Student: The target is a rubrerythrin family protein from Bacillota.

Target sequence: MNPMDCKQAQNVWSRVMAAQTAAPCTNAEKAPEKTARTQQAPAVSITPEQVMQAMHEELCDAETYRCLAARMSGCARKTLLAISHDERCHAKKLGAIYFLLTGKKACPKKPENPCITCNAETLRRQYQRELSAREHYEALAPMSGARACTMRELALDECRHAQSIYELLQSCL

Starting minibinder: GKERARRLLARFVPFVEAQGIDAEEFRRKADALIDEGDDDDDLVESVRFIFQIYFRSKFPELAAELERER

Predicted starting complex, target first:
């Protein structure tokens, strides 16, 4: 018997059975390309290598934001730590996709230590990286099949990060 | 850690089986991920995301509930 007792198992089972009768839930996010179930994805599907590269980029960005946050205080520090945490969550979601594609744990390269000489210049560079990441995830979504919703969620998060960085550059630096 | 991740896996295996999904293959792959992971809280969250994303393609409402349960 697994560590979950019979009463707990029955409770979770009841919730699963209730969910089975619901209509399929699409995400509440607007899908830019409308890659809904009525249209075939392109012949090219997302590859494990593309997912691994995206994981690496997310981890590198997470480290950059962590290092930037250590150089700041107050609202700026709090915002940058929150973005860093989001980037690590993105890497974990991409790792889950990698596992579902391959059956294997992803082992991305260790992120390089960022060289930060000017906070504002680094933030401007990160702003552009967030915009590029948004476009990248939007382009990956139609290639991702059942994972398209996740890719669009990542794109929306990157857009939110870009907006937060823009506000920091306008008010705190 | 790994023990918490296995407890989480154990909670979802019966539901995978009940859905007619190949639970043995799913279990083997998930156990392999846990075996190779670091024994920390990141492993538990990674297992949660695997289940969330897996069920999203099969049962979107259940996937949303799993995300809220953290």
């Amino acid at each position: 018997m697994n560590p979950m007792d019979c009463k707990q198992a029955q409770n979770v089972w009841s919730r699963v059975m209730a969910a089975q009768t619901a209509a399929p839930c699409t995400n509440a996010e607007k899908a830019p390309e409308k890659t809904a179930r009525t249209q075939q994805a392109p012949a090219v599907s997302i590859t494990p290598e593309q997912v691994m590269q995206a994981m690496h980029e997310e981890l590198c960005d997470a480290e950059t934001y962590r290092c930037l946050a250590a150089r700041m205080s107050g609202c700026a520090r709090k915002t940058l730590l929150a973005i860093s945490h989001d980037e690590r969550c993105h890497a974990k979601k991409l790792g889950a996709i990698y596992f579902l594609l391959t059956g294997k744990k992803a082992c991305p390269k260790k992120p390089e230590n960022p060289c930060i000489t000017c906070n504002a210049e680094t933030l401007r560079r990160q702003y552009q990286r967030e915009l590029s990441a948004r476009e990248h995830y939007e382009a990956l979504a139609p290639m991702s099949g059942a994972r398209a919703c996740t890719m669009r969620e990542l794109a929306l998060d990157e857009c939110r990060h870009a907006q937060s960085i823009y506000e920091l550059l306008q008010s705190c630096l | 850690g790994k023990e918490r991740a296995r407890r989480l896996l154990a909670r979802f295996v019966p539901f995978v089986e009940a859905q007619g999904i190949d639970a043995e293959e799913f279990r083997r792959k998930a156990d392999a991920l846990i075996d190779e992971g670091d024994d920390d809280d990141d492993l538990v969250e990674s297992v949660r995301f695997i289940f969330q994303i897996y069920f999203r393609s099969k049962f979107p409402e259940l996937a949303a509930e799993l995300e809220r349960e953290r």

Tutor: Every structure and binding effect we discuss is computed, not measured.

Student: What happens if we change the binder's glutamate 36 to leucine?

Tutor: That is expected to hurt. Glu36, in helix 2, rests against the target's Lys105, while the leucine candidate cannot be placed reliably. An acid may suit that positively charged neighbor better than a hydrocarbon does.

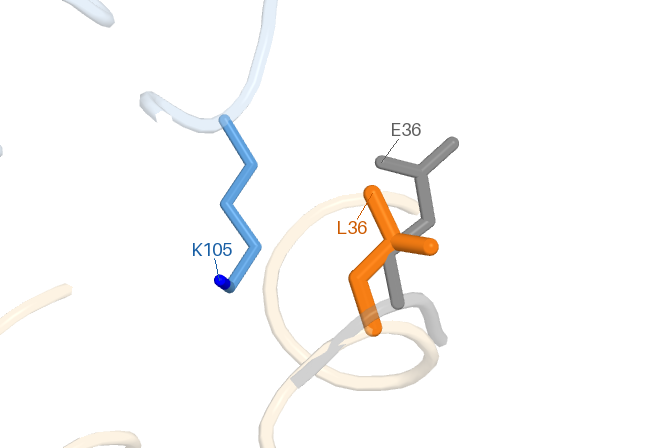
Glutamate 36 to leucine on the earlier pose near target Lys105, with the old side chain gray, the new orange and the target blue. The close-ups each come from a single predicted structure, whose polar contacts are dashed; only those that persist from model to model count as bonds in the text.

Student: And leucine 33 to tyrosine, with serine 57 to glutamate?

Tutor: The modelled interface improves greatly, and this becomes the current lead. In helix 2, Tyr33 keeps leucine's contacts with target Phe99 and Lys105. In helix 3, Ser57 only grazed target Ala146, whereas Glu57 packs there and forms a salt bridge with target Arg147. Both are plausible gains, but they arrive together and the binder shifts, so neither gets sole credit.

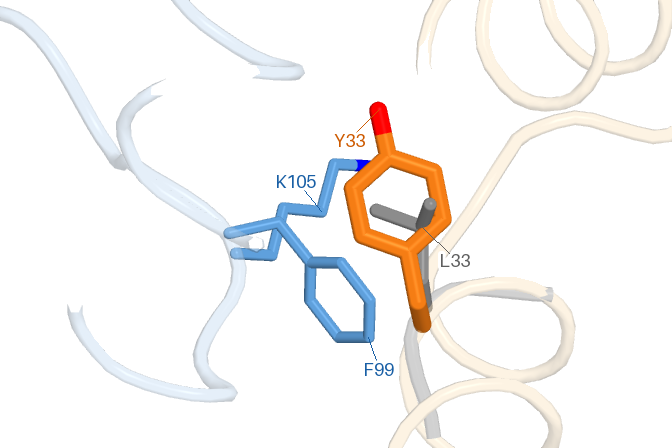
Leucine 33 to tyrosine beside target Phe99 and Lys105, shown on the new pose.

Student: What about lysine 29 to histidine and glutamate 36 to glutamine?

Tutor: This is a much poorer predicted binder. Lys29 in helix 2 lies against target Phe99 and Gly103, but the shorter histidine only brushes Phe99. Although Gln36 sits closer against target Lys105, the binder moves and loses the Glu57 salt bridge, which may outweigh that gain.

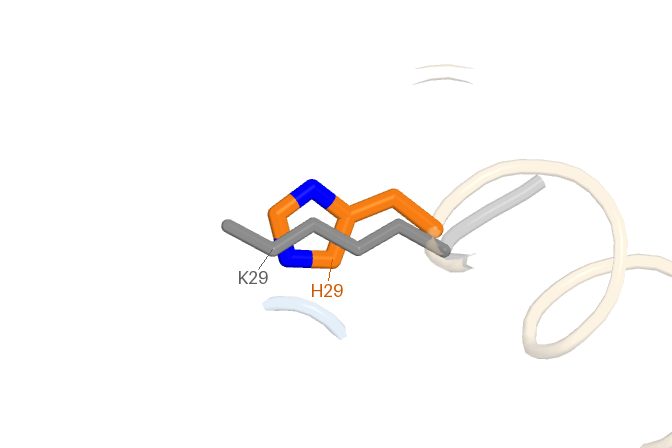
Lysine 29 to histidine on the new pose, with no target residue near enough to draw.

Student: Alanine 30 to lysine, together with glutamate 65 to methionine?

Tutor: The modelled interface deteriorates. Position 30 in helix 2 skims target Phe99 either way, and Met65 in helix 4 adds only a faint touch on target Cys6. The binder repositions, but these contacts don't explain the decline.

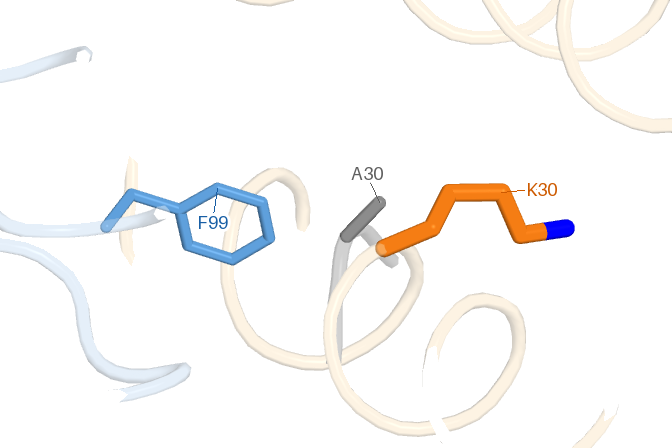
Alanine 30 to lysine near target Phe99.

Student: How do phenylalanine 12 to leucine and phenylalanine 51 to tyrosine fare?

Tutor: They are expected to hurt. Leu12 in helix 1 picks up a light contact with target Val16, and position 51 in helix 3 goes from grazing target Trp13 to packing against it. The pose changes too, so extra contact alone is no guarantee of progress.

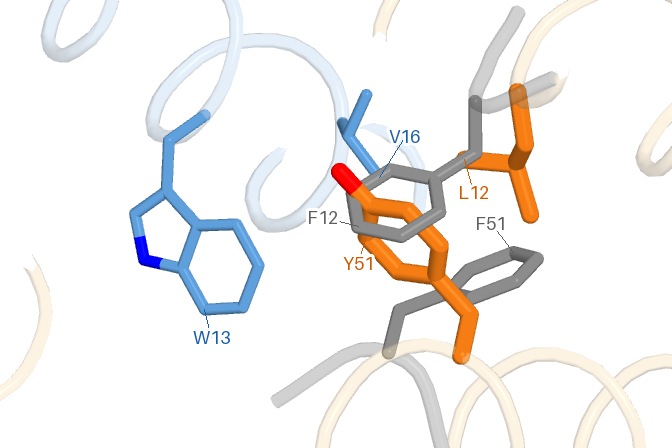
Phenylalanine 12 to leucine and phenylalanine 51 to tyrosine, with target Trp13 and Val16.

Student: Suppose we change isoleucine 50 to valine, glutamine 52 to tyrosine and isoleucine 53 to leucine?

Tutor: The result is a far poorer predicted binder, with no dependable placement. In the current lead's helix 3, Ile50 covers target Ala96, Phe99 and Leu100, Gln52 meets Trp13, and Ile53 fits against Lys93, Ile97, Leu100 and Arg147. This largely hydrophobic surface may demand particular shapes, though no single edit can be blamed.

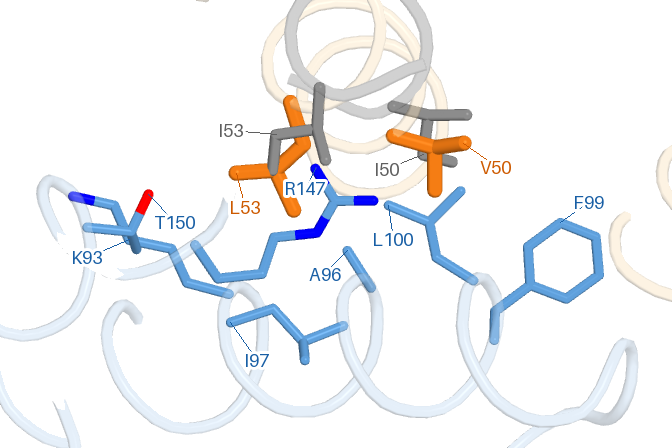
Isoleucine 50 to valine and isoleucine 53 to leucine, among target residues including Ala96, Ile97, Phe99 and Leu100.

Student: What does phenylalanine 26 to isoleucine do?

Tutor: It is expected to help, and joins the current lead. This helix 2 position merely trades a light touch on target Phe99 for one on Leu100. However, the binder resettles, bringing its Gln52, Leu66 and Glu67 against target Met17, Ala9 and Trp13, respectively. The smaller side chain may work indirectly by permitting that fit.

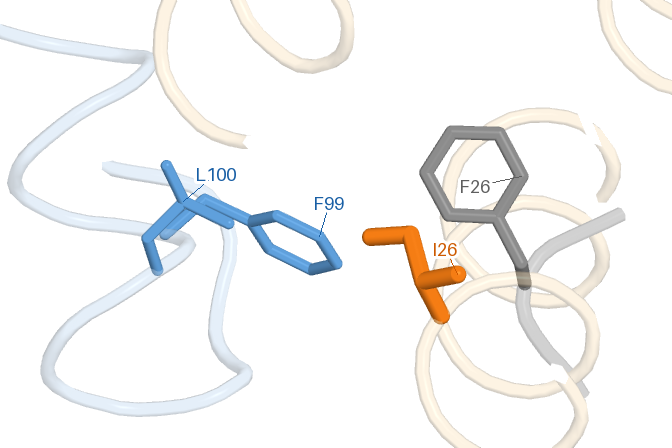
Phenylalanine 26 to isoleucine near target Phe99 and Leu100.

Student: And leucine 66 to glutamine?

Tutor: The modelled interface deteriorates. Leu66 in helix 4 nestles against target Ala9, Gln10 and Trp13, whereas glutamine only skims Gln10, Trp13 and Ser14. Binder Glu67 also leaves Trp13. Despite some new contacts elsewhere, this patch seems to prefer a nonpolar partner.

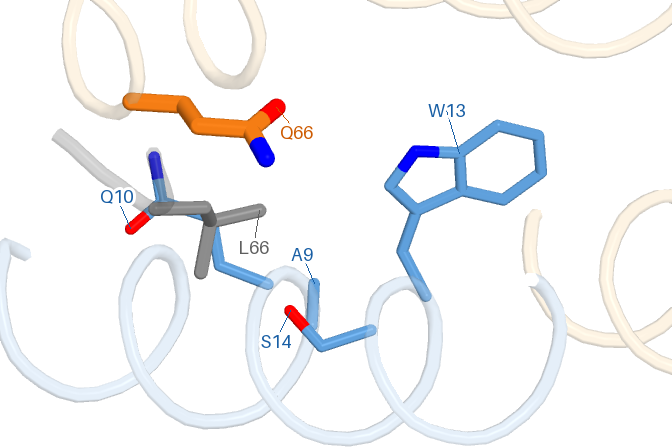
Leucine 66 to glutamine, with target Ala9, Gln10, Trp13 and Ser14.

Student: What about alanine 18 to serine, phenylalanine 55 to aspartate and glutamate 57 to threonine?

Tutor: Together they are expected to hurt badly, and no reliable pose emerges. In the current lead, Ala18 in helix 1 contacts target Met4, and Phe55 in helix 3 lies on target Trp13. Aspartate replaces that aromatic contact with a charge, while threonine cannot make glutamate's salt bridge to target Arg147. Any of these could contribute.

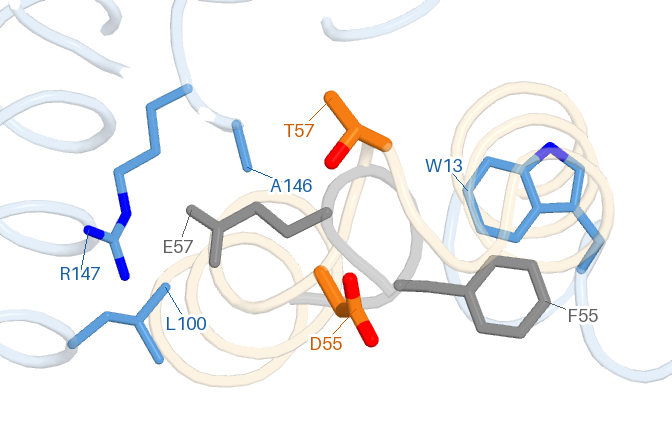
Phenylalanine 55 to aspartate and glutamate 57 to threonine on the earlier pose, with target Trp13, Leu100, Ala146 and Arg147.

Student: Alanine 18 to valine, lysine 29 to serine and isoleucine 53 to methionine?

Tutor: The modelled interface deteriorates sharply. Val18 loses target Met4, though Ser29 still contacts target Phe99. Met53 keeps target Ile97 and reaches Thr150 but gives up Lys93, Leu100 and Arg147. Isoleucine's compact, branched shape may fill that site better, although the edit isn't isolated.

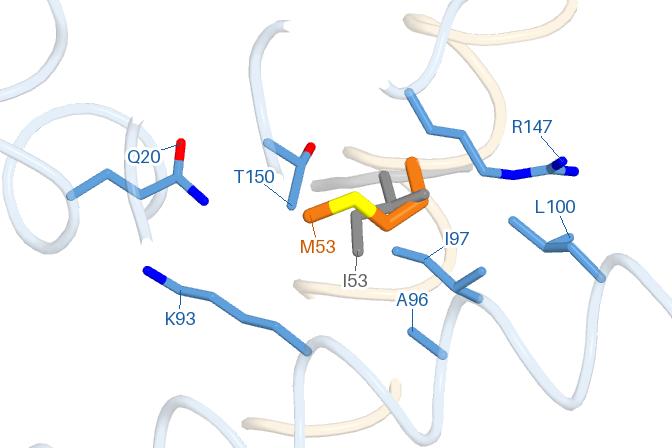
Isoleucine 53 to methionine, with target residues including Lys93, Ile97, Leu100, Arg147 and Thr150.

Student: How about phenylalanine 15 to tyrosine with glutamine 19 to isoleucine?

Tutor: That candidate is a much poorer predicted binder. In helix 1, Phe15 spans target Met4, Ala9, Val12 and Trp13, but tyrosine retains only Ala9. Ile19 loses glutamine's slight touch on Met4, and the binder shifts. The added hydroxyl may fit this nonpolar patch badly, though either edit could be responsible.

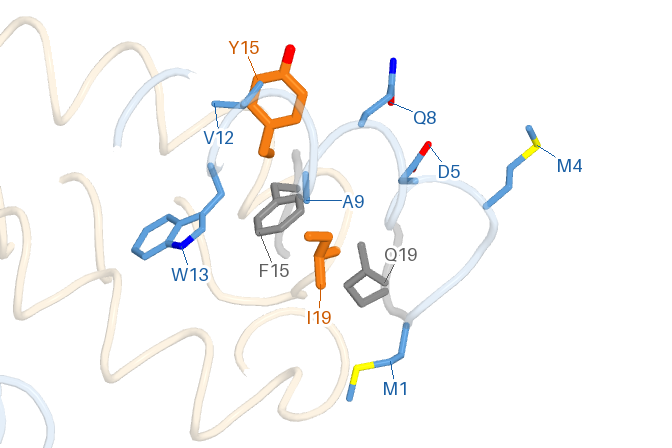
Phenylalanine 15 to tyrosine and glutamine 19 to isoleucine, near target residues including Met4, Ala9, Val12 and Trp13.

Student: What comes of phenylalanine 49 to glutamate?

Tutor: It is expected to hurt. Both side chains, on helix 3, lie against target Lys92 and Lys93, and glutamate even adds a salt bridge to Lys93. But binder Leu66 loses target Ala9, and Glu67 loses Trp13. Lysines have long hydrocarbon stems, and covering them with a ring may be worth more than pairing a charge.

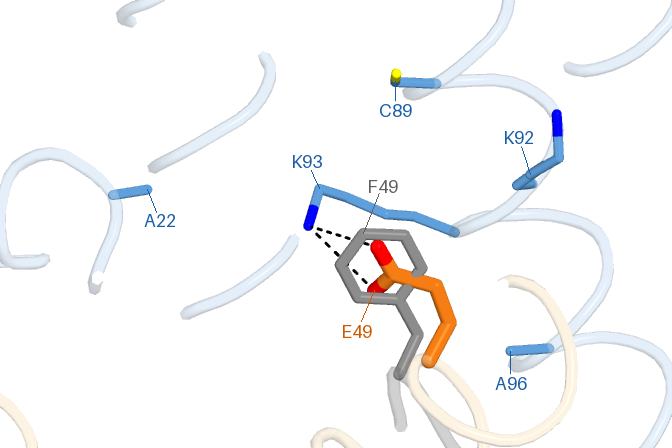
Phenylalanine 49 to glutamate, with target residues including Cys89, Lys92 and Lys93.

Student: And phenylalanine 51 to tryptophan?

Tutor: The modelled interface is about as good as before, so the current lead stays. Phenylalanine grazes target Val16, while the larger ring finds no steady contact. As the binder shifts, its Glu57 gains a hydrogen bond to target Cys149's backbone, perhaps offsetting packing lost by its Phe15 and Gln52.

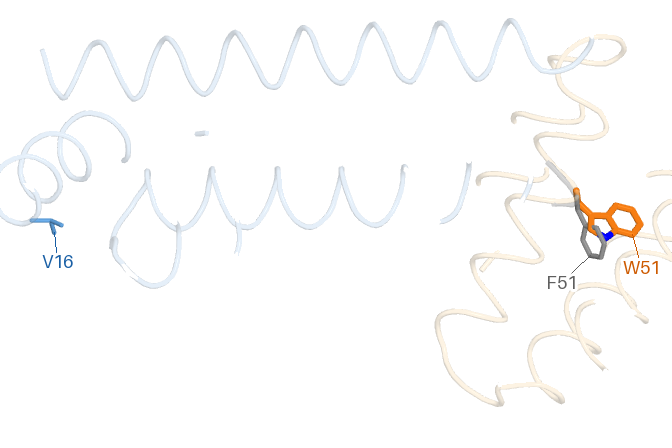
Phenylalanine 51 to tryptophan near target Val16.

Student: Alanine 18 to methionine, plus glutamate 45 to phenylalanine?

Tutor: These are expected to hurt substantially. Met18 loses the contact with target Met4. Phe45 in helix 3 still lies against target Lys92 but cannot form glutamate's salt bridge. Either loss could matter.

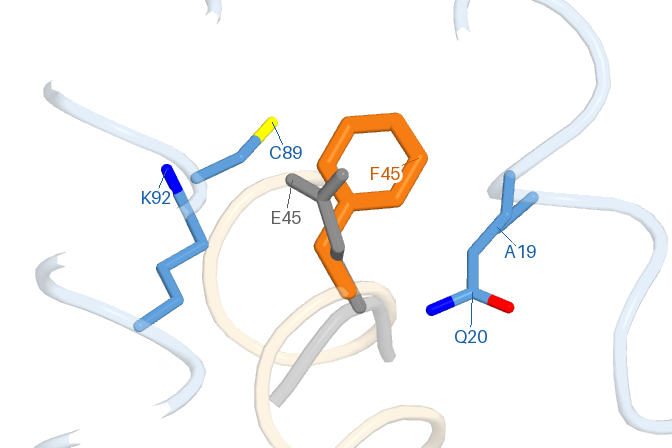
Glutamate 45 to phenylalanine, with target residues including Cys89 and Lys92.

Student: What about alanine 32 to arginine, glycine 37 to serine and phenylalanine 51 to methionine?

Tutor: This is a better predicted binder, and all three edits enter the current lead. Arg32 in helix 2 newly brushes target Gly103. Ser37, in the following loop, turns a faint contact with target Lys105 into a hydrogen bond. Flexible Met51 settles against target Val16, which phenylalanine only grazed. Binder Ala63 and Glu67 also gain target Trp13 and Met17, respectively. The contributions can't be separated.

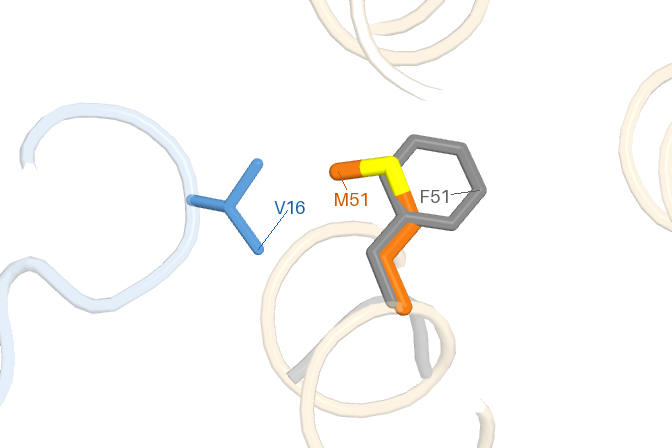
Phenylalanine 51 to methionine beside target Val16.

Student: And tyrosine 54 to leucine?

Tutor: The modelled interface deteriorates severely. Both residues contact target Leu100 from helix 3, but the binder moves and helix 1 rearranges its contacts, with Phe15 leaving target Ala9 and gaining Val16. The tyrosine may brace the overall arrangement in a way its single partner doesn't reveal.

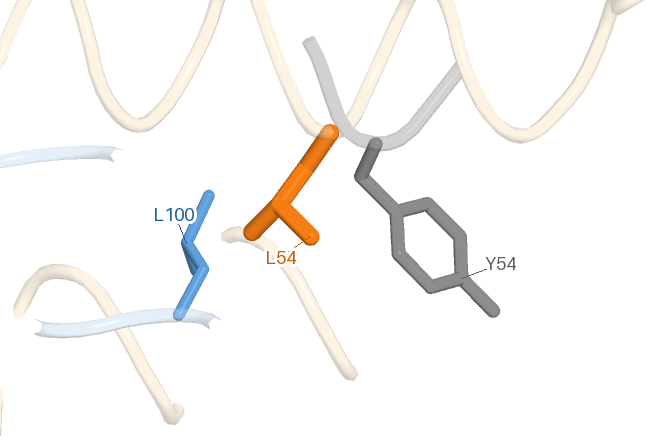
Tyrosine 54 to leucine beside target Leu100.

Student: How do aspartate 42 to glutamate, arginine 48 to glutamine and isoleucine 50 to threonine fare?

Tutor: They give a poorer predicted binder. All sit in helix 3. Glu42 preserves the salt bridge to target Lys92, but Gln48 loses arginine's hydrogen bond to the backbone of target Arg15. The smaller, more polar Thr50 keeps target Phe99 and swaps Ala96 for Leu100. Those two edits seem the likelier causes.

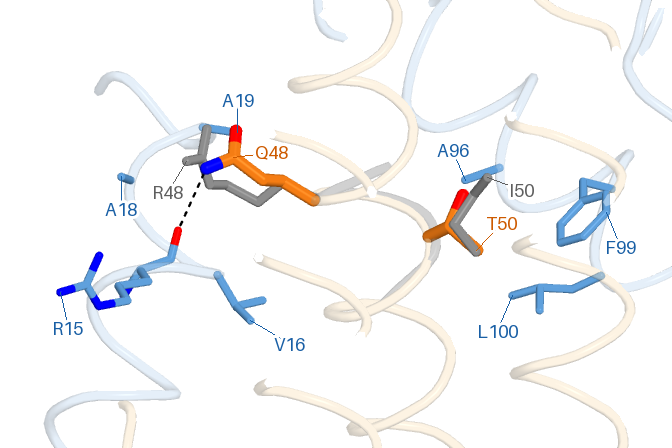
Arginine 48 to glutamine and isoleucine 50 to threonine, with target residues including Arg15, Ala96, Phe99 and Leu100.

Student: Which design is best overall?

Tutor: The one carrying Ile26, Arg32, Tyr33, Ser37, Met51 and Glu57. It is a far better predicted binder than the start, with a confidently modelled interface.

Its sequence: GKERARRLLARFVPFVEAQGIDAEEIRRKADRYIDESDDDDDLVESVRFIMQIYFREKFPELAAELERER

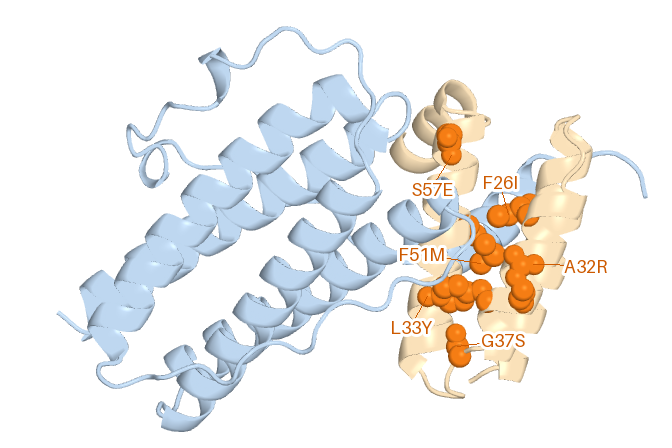
The final complex, with the target pale blue, the binder pale orange and the changed side chains as orange spheres.

Student: So what does this target want from a binder?

Tutor: The predictions favor a hydrophobic center, largely on binder helix 3. Ile50, Ile53 and Tyr54 cover the target's Ala96, Ile97, Phe99 and Leu100, with Tyr33 also on Phe99, while Phe49 lies across target Lys92 and Lys93. Nonpolar Phe15, Met51, Phe55 and Leu66 cover the target patch around Val12, Trp13 and Val16.

Around that center they favor matched polar partners: binder acids at 42 and 45 for target Lys92, Glu57 for target Arg147, Arg56 for target Glu153, and hydrogen bonds from binder Ser37 to Lys105 and Arg48 to Arg15's backbone.

Single edits support isoleucine over phenylalanine at binder position 26, and argue against leucine at 36 or 54, glutamate at 49 and glutamine at 66. Less certainly, since those edits came in groups, the predictions favor leaving Phe15, Ala18, Lys29, Ile50 and Ile53 alone.